Mutating a nanobody against a Vibrionaceae DUF2513 protein

The starting design is a 113-residue nanobody that sits against a DUF2513 domain-containing protein from Vibrionaceae, using all three CDRs and part of its framework.

Target: MRNDYDYMKKILGVFLEHPLPTINWGEFVELKDFDEHKFVHHMEILIDKGLVCSIWPDSSLNFSRRHDSYTYPGSPIRLTADGHDFASELDRSETLKVITGRFKEEGLSVVIDVAKKLARSRIEKELEQLV

Starting nanobody: QVQLQESGGGLVQPGGSLRLSCAASGTLIRYNALGWYRQAPGKERELVASITSRGRTNYAESVEGRFTISRDNVKNTLYLQMNSLKPEDTAMYYCRDFDTNSWGQGTQVTVSS

The two are predicted to dock like this:
Amino acid sequence: MRNDYDYMKKILGVFLEHPLPTINWGEFVELKDFDEHKFVHHMEILIDKGLVCSIWPDSSLNFSRRHDSYTYPGSPIRLTADGHDFASELDRSETLKVITGRFKEEGLSVVIDVAKKLARSRIEKELEQLV
Amino acid sequence: QVQLQESGGGLVQPGGSLRLSCAASGTLIRYNALGWYRQAPGKERELVASITSRGRTNYAESVEGRFTISRDNVKNTLYLQMNSLKPEDTAMYYCRDFDTNSWGQGTQVTVSS
Repeated sequence: MRNDYDYMKKILGVFLEHPLPTINWGEFVELKDFDEHKFVHHMEILIDKGLVCSIWPDSSLNFSRRHDSYTYPGSPIRLTADGHDFASELDRSETLKVITGRFKEEGLSVVIDVAKKLARSRIEKELEQLV
Repeated sequence: QVQLQESGGGLVQPGGSLRLSCAASGTLIRYNALGWYRQAPGKERELVASITSRGRTNYAESVEGRFTISRDNVKNTLYLQMNSLKPEDTAMYYCRDFDTNSWGQGTQVTVSS
């Protein structure tokens, strides 16, 4: 399954809009046309890149397939610091447009670097206005 | 020891209505995300409606406008109101608690003339 960065933005948006710093797995059923295969695929990638983690010490975030559904890990989850930074930047329409237009075929590591460079350029322009 | 028990299924004519109930025990559903799945013979189980702990709802395109998910936190019961039923809605219906990874045993809905 290919990465879908619009879908990844929607997953990350659930974290950003949630009023608590931690979230239960059930909150993601609010995603339109919730597809467990697509959700688990993208969530596993976010976990593998250290953007999402368990709040329980020593807890692994493993999914099990049972019949026509997944069994989710028992631990609630949160964005890591890197996850917050990426989620905030991907939420910007300019960033998403660049990624989906020029970098859609790249691995997530490259896409994260692109997002960081776009954010740094924006911050530098803003700092020039303060001096 | 979370238990989910569905009821309210049956035989109904096209255009009819049914209300499914899912009584929960061993958990308080007010804190959980819940859903209704259905499975027709020879098909995979599909999510038809869901509700988050905060009350946000989603529906499959095939049932939107006809089905309504709701819950009663006092009775600890999840509901599915099914209106304008079609033969395509014939399936075994299951309730699920996403936060406890729990399933009911299912209730049969049959829509035929």

Numbering is sequential along each chain, with no antibody scheme applied. CDR2 faces an acidic stretch, where R56 pairs with target E30. In CDR3, R96 pairs with target E36, F98 rests on target V29, and D99 and N101 hydrogen bond to the target backbone. The framework meets the target around its D68. All structures and binding effects here are computed estimates that only experiments could confirm.

The first design, A33S+F98I, is predicted to boost binding. In CDR1, S33 still lies against target G26 and adds a hydrogen bond to its backbone. In CDR3, I98 reaches target G26, V29 and Y72, where phenylalanine meets only V29. Some framework contacts disappear, including the hydrogen bond from Y37 to target E36. Either mutation could be responsible for the gain, and both enter the working design, the best so far and the basis for each comparison.

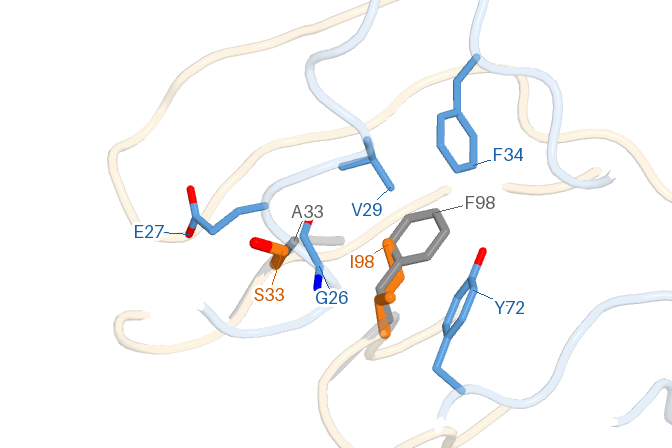
A33S+F98I near target G26, V29 and Y72, with old side chains gray, new ones orange and target residues blue. Only one of the repeated predictions is pictured each time, with dashes for its possible hydrogen bonds; the text goes by what most predictions agree on, which may be fewer bonds.

With R56K in CDR2, predicted binding is essentially unchanged. Lysine keeps the salt bridge to target E30 and lies against it, so either positive side chain seems to serve. The working design keeps arginine.

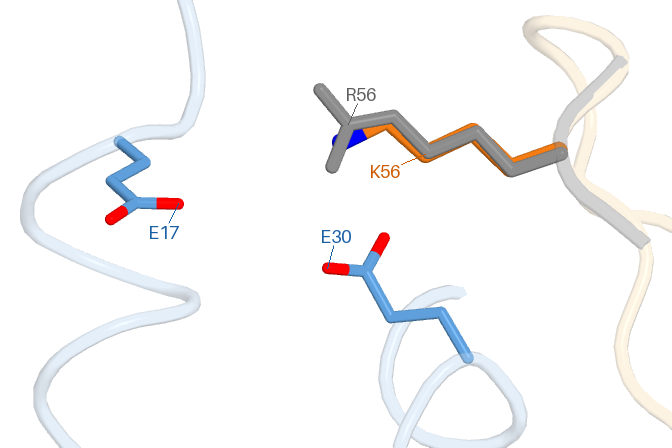
R56K beside target E17 and E30.

D99S in CDR3 is strongly disfavored by the calculation. Aspartate hydrogen bonds to the backbone of target G26, and the serine variant has no reliable pose. The shorter side chain may be unable to hold that anchor.

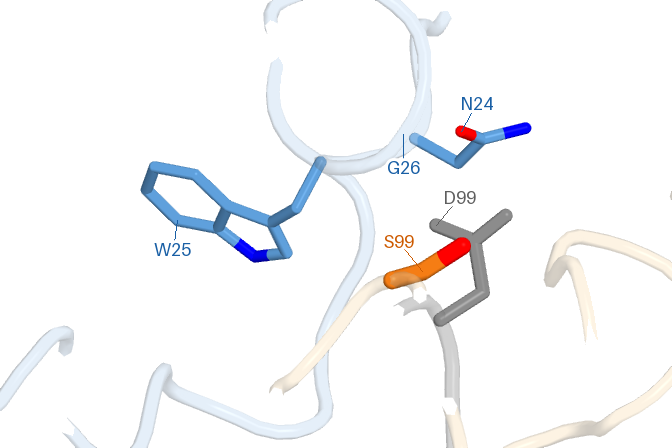
D99S beside target N24, W25 and G26.

For R56D+N101L, predicted affinity falls sharply, and the nanobody cannot be placed with confidence. Aspartate would put a negative charge opposite target E30, while leucine lacks the polar amide of N101, which hydrogen bonds to the backbone of target Y72. Either could be the cause.

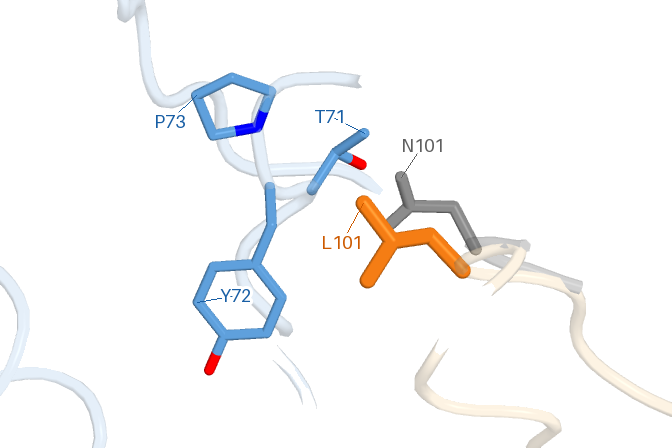
N101L overlaid on the earlier pose, near target T71, Y72 and P73.

R54S+R56S, both in CDR2, is predicted to diminish binding greatly. It removes the arginine resting on target P19 and the one paired with target E30, and no convincing complex emerges. Losing positive charge beside an acidic surface is a plausible reason.

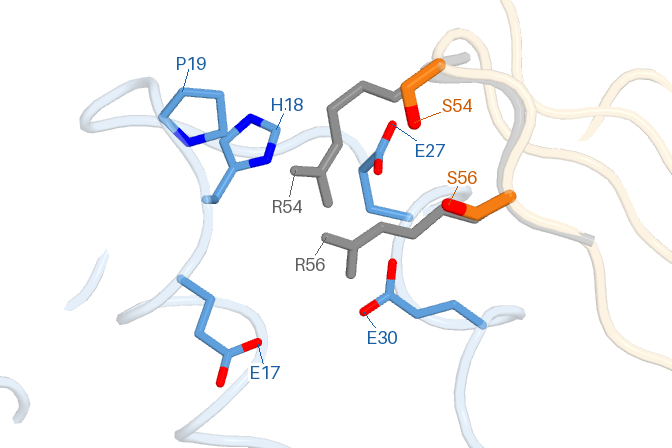
R54S+R56S overlaid on the earlier pose, near target E17, P19, E27 and E30.

Y31L in CDR1 is favored by the calculation and joins the working design. Tyrosine has no steady contact and leucine only grazes target N24, so direct contact explains little. Elsewhere, R45 gains a salt bridge to target D68, T52 meets target E30 and N101 hydrogen bonds to target S69, while Q39 and E44 lose polar contacts. The benefit may come from a shift in how the nanobody sits.

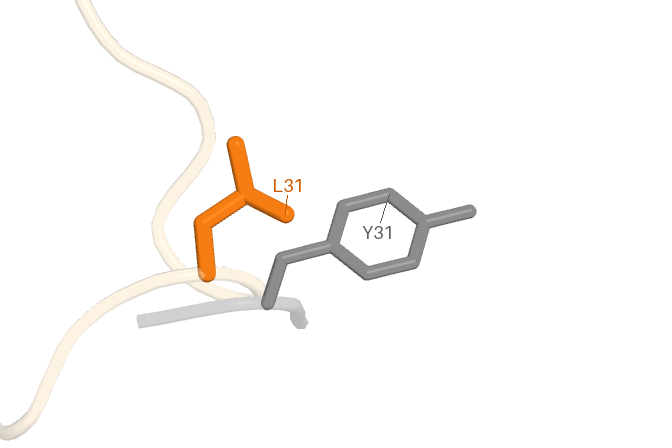
Y31L, with no target residue near enough to draw.

Predicted binding is greatly reduced by R96S in CDR3. Arginine links two parts of the target, forming a salt bridge with its helix residue E36 and a hydrogen bond to its strand backbone at Y70. Serine probably cannot span that gap, and the variant's pose is uncertain.

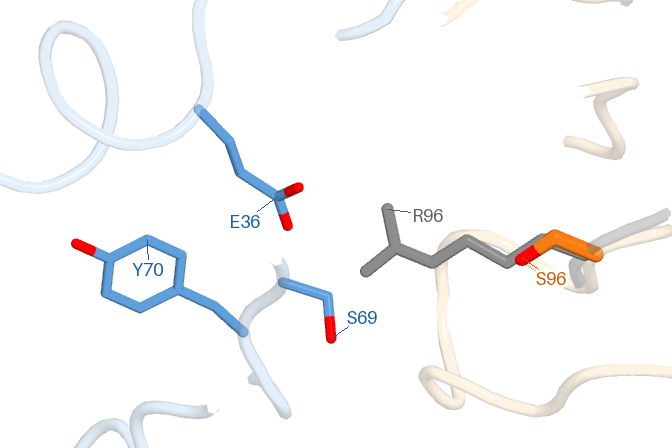
R96S overlaid on the earlier pose, near target E36, S69 and Y70.

R56K, now with L31 present, leaves predicted binding about the same. The salt bridge to target E30 again survives, suggesting that charge matters more here than shape. The mutation is not carried forward.

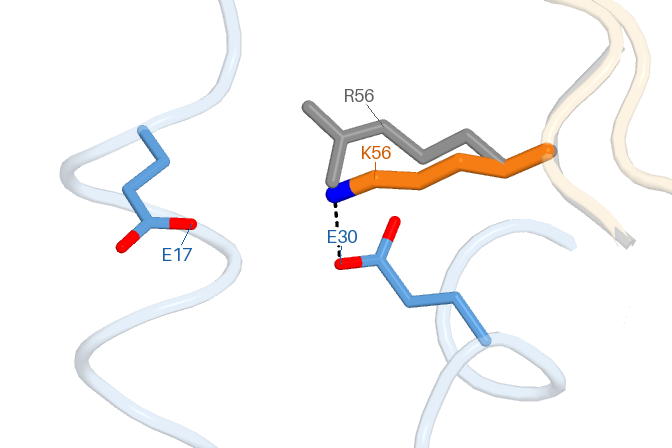
R56K with target E17 and E30.

With T100I in CDR3, predicted affinity holds level. Neither side chain makes a lasting contact with the target, so the added hydrophobic surface presumably has nothing to cover. Threonine stays.

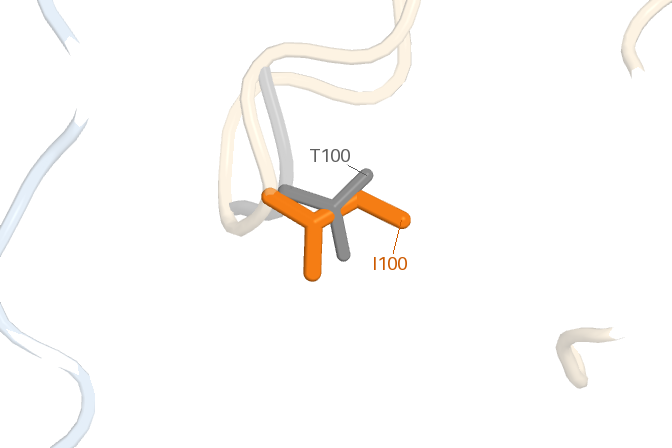
T100I, with no target residue close enough to show.

N101G is predicted to diminish binding severely. In the working design, this CDR3 asparagine hydrogen bonds to target S69, T71 and the Y70 backbone. Glycine keeps none of those contacts and may also loosen the loop.

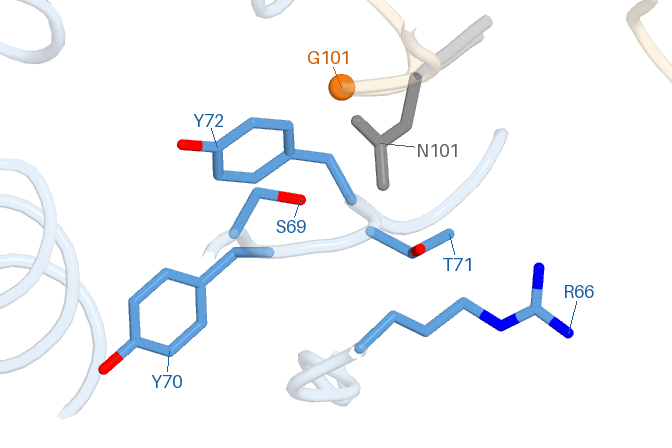
N101G beside target S69, Y70, T71 and Y72.

The reversion I98F makes predicted affinity fall steeply. Both residues touch target V29, but with phenylalanine, N101 loses its hold on target S69 and Y70. Hydrogen bonds regained by Y37, S50 and N58 do not compensate. This isolates position 98 as important and suggests that the bulky ring unsettles the neighboring part of CDR3.

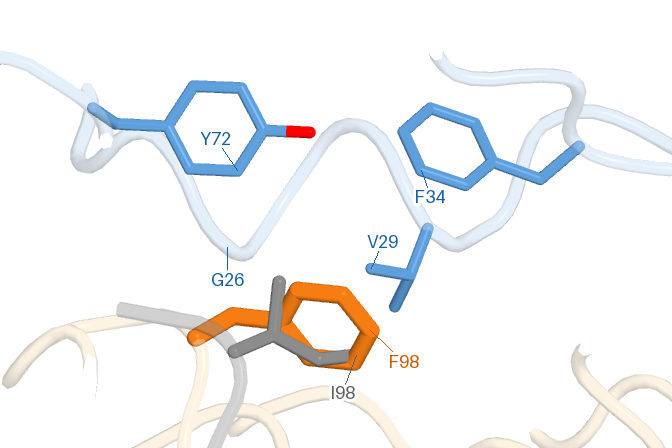
I98F among target G26, V29, F34 and Y72.

Predicted binding is roughly unchanged with Y59H+I98V. Valine fits against target G26 and V29, consistent with a preference for compact branched side chains. In CDR2, position 59 merely trades a faint contact with target K32 for one with target D33. Neither mutation is kept.

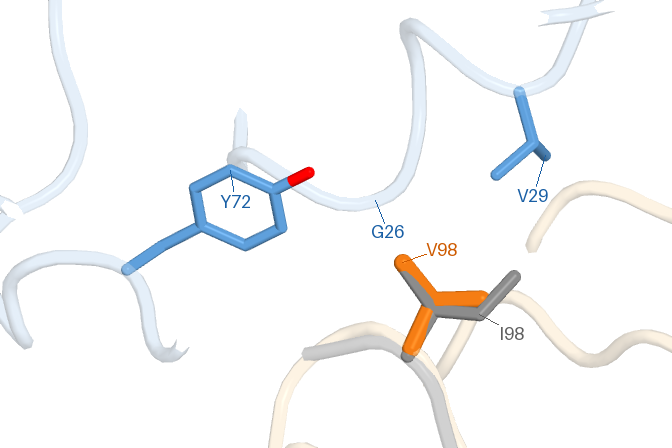
I98V among target G26, V29 and Y72.

With L28D+S50G, predicted binding is improved, and both mutations enter the working design. Position 28 in CDR1 has no stable contact before or after, and G50 in CDR2 only brushes target V29, where serine presses against it. Framework Q39 and E44 regain hydrogen bonds to target D68 and H37, respectively, while R45, N58 and N101 give up polar contacts. These exchanges do not clearly explain the gain or assign it to either mutation.

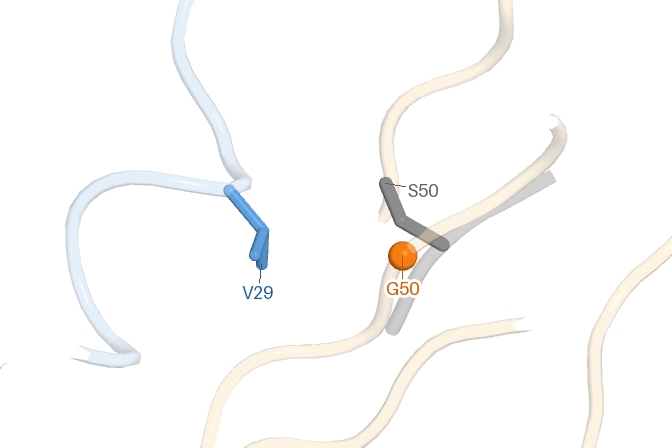
S50G beside target V29.

The calculation heavily disfavors G50S+I98F. Serine hydrogen bonds to the backbone of target V29, but phenylalanine loses the contacts that isoleucine makes with target G26 and Y72, and framework E44 loses its salt bridge to target R65. Given its effect alone, I98F could account for the drop, so this says little about G50S.

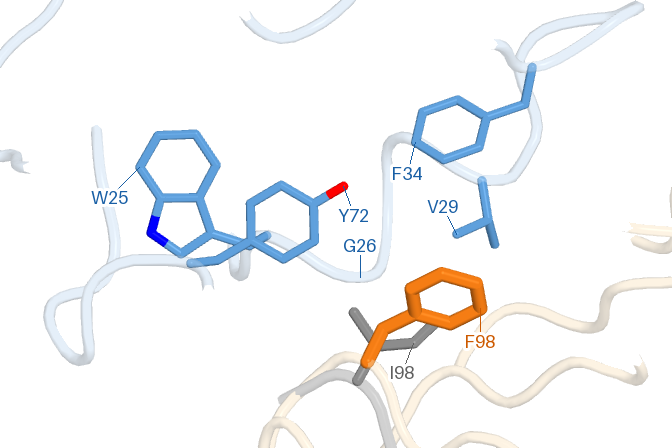
I98F near target W25, G26, V29, F34 and Y72.

R56K+N101F greatly reduces predicted binding. Lysine preserves the salt bridges that arginine now makes with target E17 and E30. Phenylalanine leans on target Y72 but loses the hydrogen bond to its backbone and the contact with target T71. Since R56K alone is neutral in earlier designs, N101F is the likelier cause.

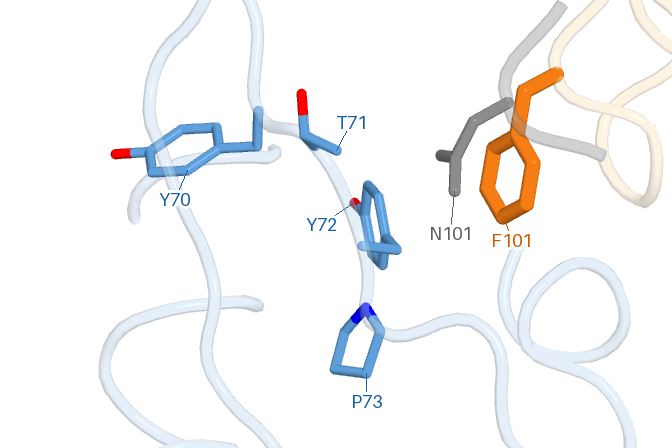
N101F beside target Y70, T71, Y72 and P73.

Predicted affinity falls with N101D, though less steeply. Aspartate stays against target T71 and hydrogen bonds to it, but the bond to the target Y72 backbone is gone, and R96 also loses contact with that tyrosine. The two side chains are similar in size, so the added charge or the missing amide donor probably matters.

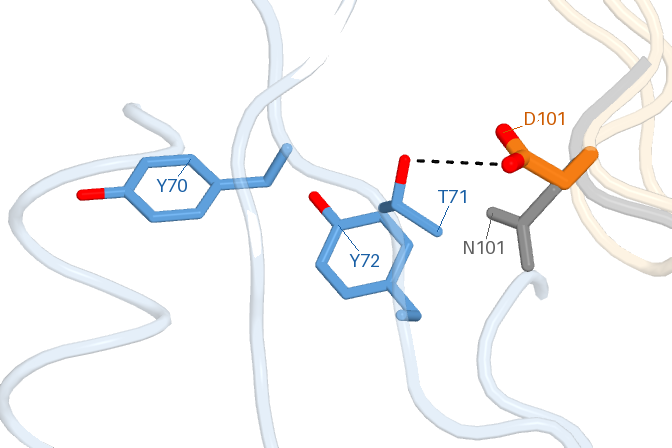
N101D beside target Y70, T71 and Y72.

R54D+N58D in CDR2 is predicted to diminish binding by a wide margin, leaving no trustworthy pose. In the working design, R54 lies on target H18 and P19 and pairs with target E27, while N58 hydrogen bonds to the backbone of target V29 and L31. Repulsion from this acidic patch is a reasonable guess, though the two mutations cannot be separated.

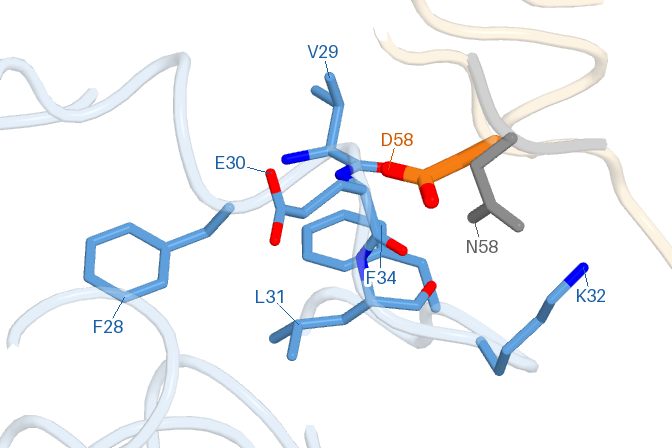
N58D overlaid on the earlier pose, near target V29, E30 and L31.

The best design overall carries L28D+Y31L+A33S+S50G+F98I. Its predicted binding is greatly improved over the start, and its interface is modelled with confidence.

Final nanobody: QVQLQESGGGLVQPGGSLRLSCAASGTDIRLNSLGWYRQAPGKERELVAGITSRGRTNYAESVEGRFTISRDNVKNTLYLQMNSLKPEDTAMYYCRDIDTNSWGQGTQVTVSS

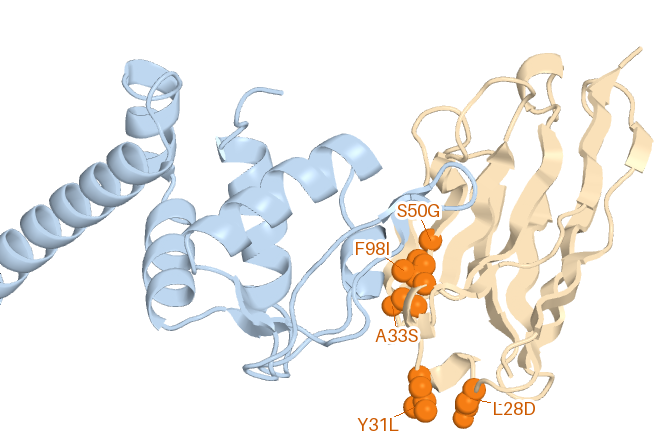
The whole final complex, with the target pale blue, the nanobody pale orange and the mutated side chains as orange spheres.

Against this target, the predictions favor a CDR3 that combines polar anchors with compact packing. That means R96 reaching target E36 and the Y70 backbone, D99 at the backbone of target G26, and the neutral amide of N101 along target S69 to Y72. Position 98 does best with isoleucine or valine against target G26 and V29. In CDR2, they favor arginine or lysine at 56 opposite target E30, and keeping R54 and N58 is prudent, although neither is tested alone. Framework Q39, E44, R45, L47 and W103 extend the modelled interface.

Leucine is preferred over tyrosine at 31, while S33, D28 and G50 are supported only as members of pairs. The calculations argue against making CDR2 more acidic or stripping its positive charge, shortening R96 or D99 to serine, replacing N101, and putting phenylalanine at 98.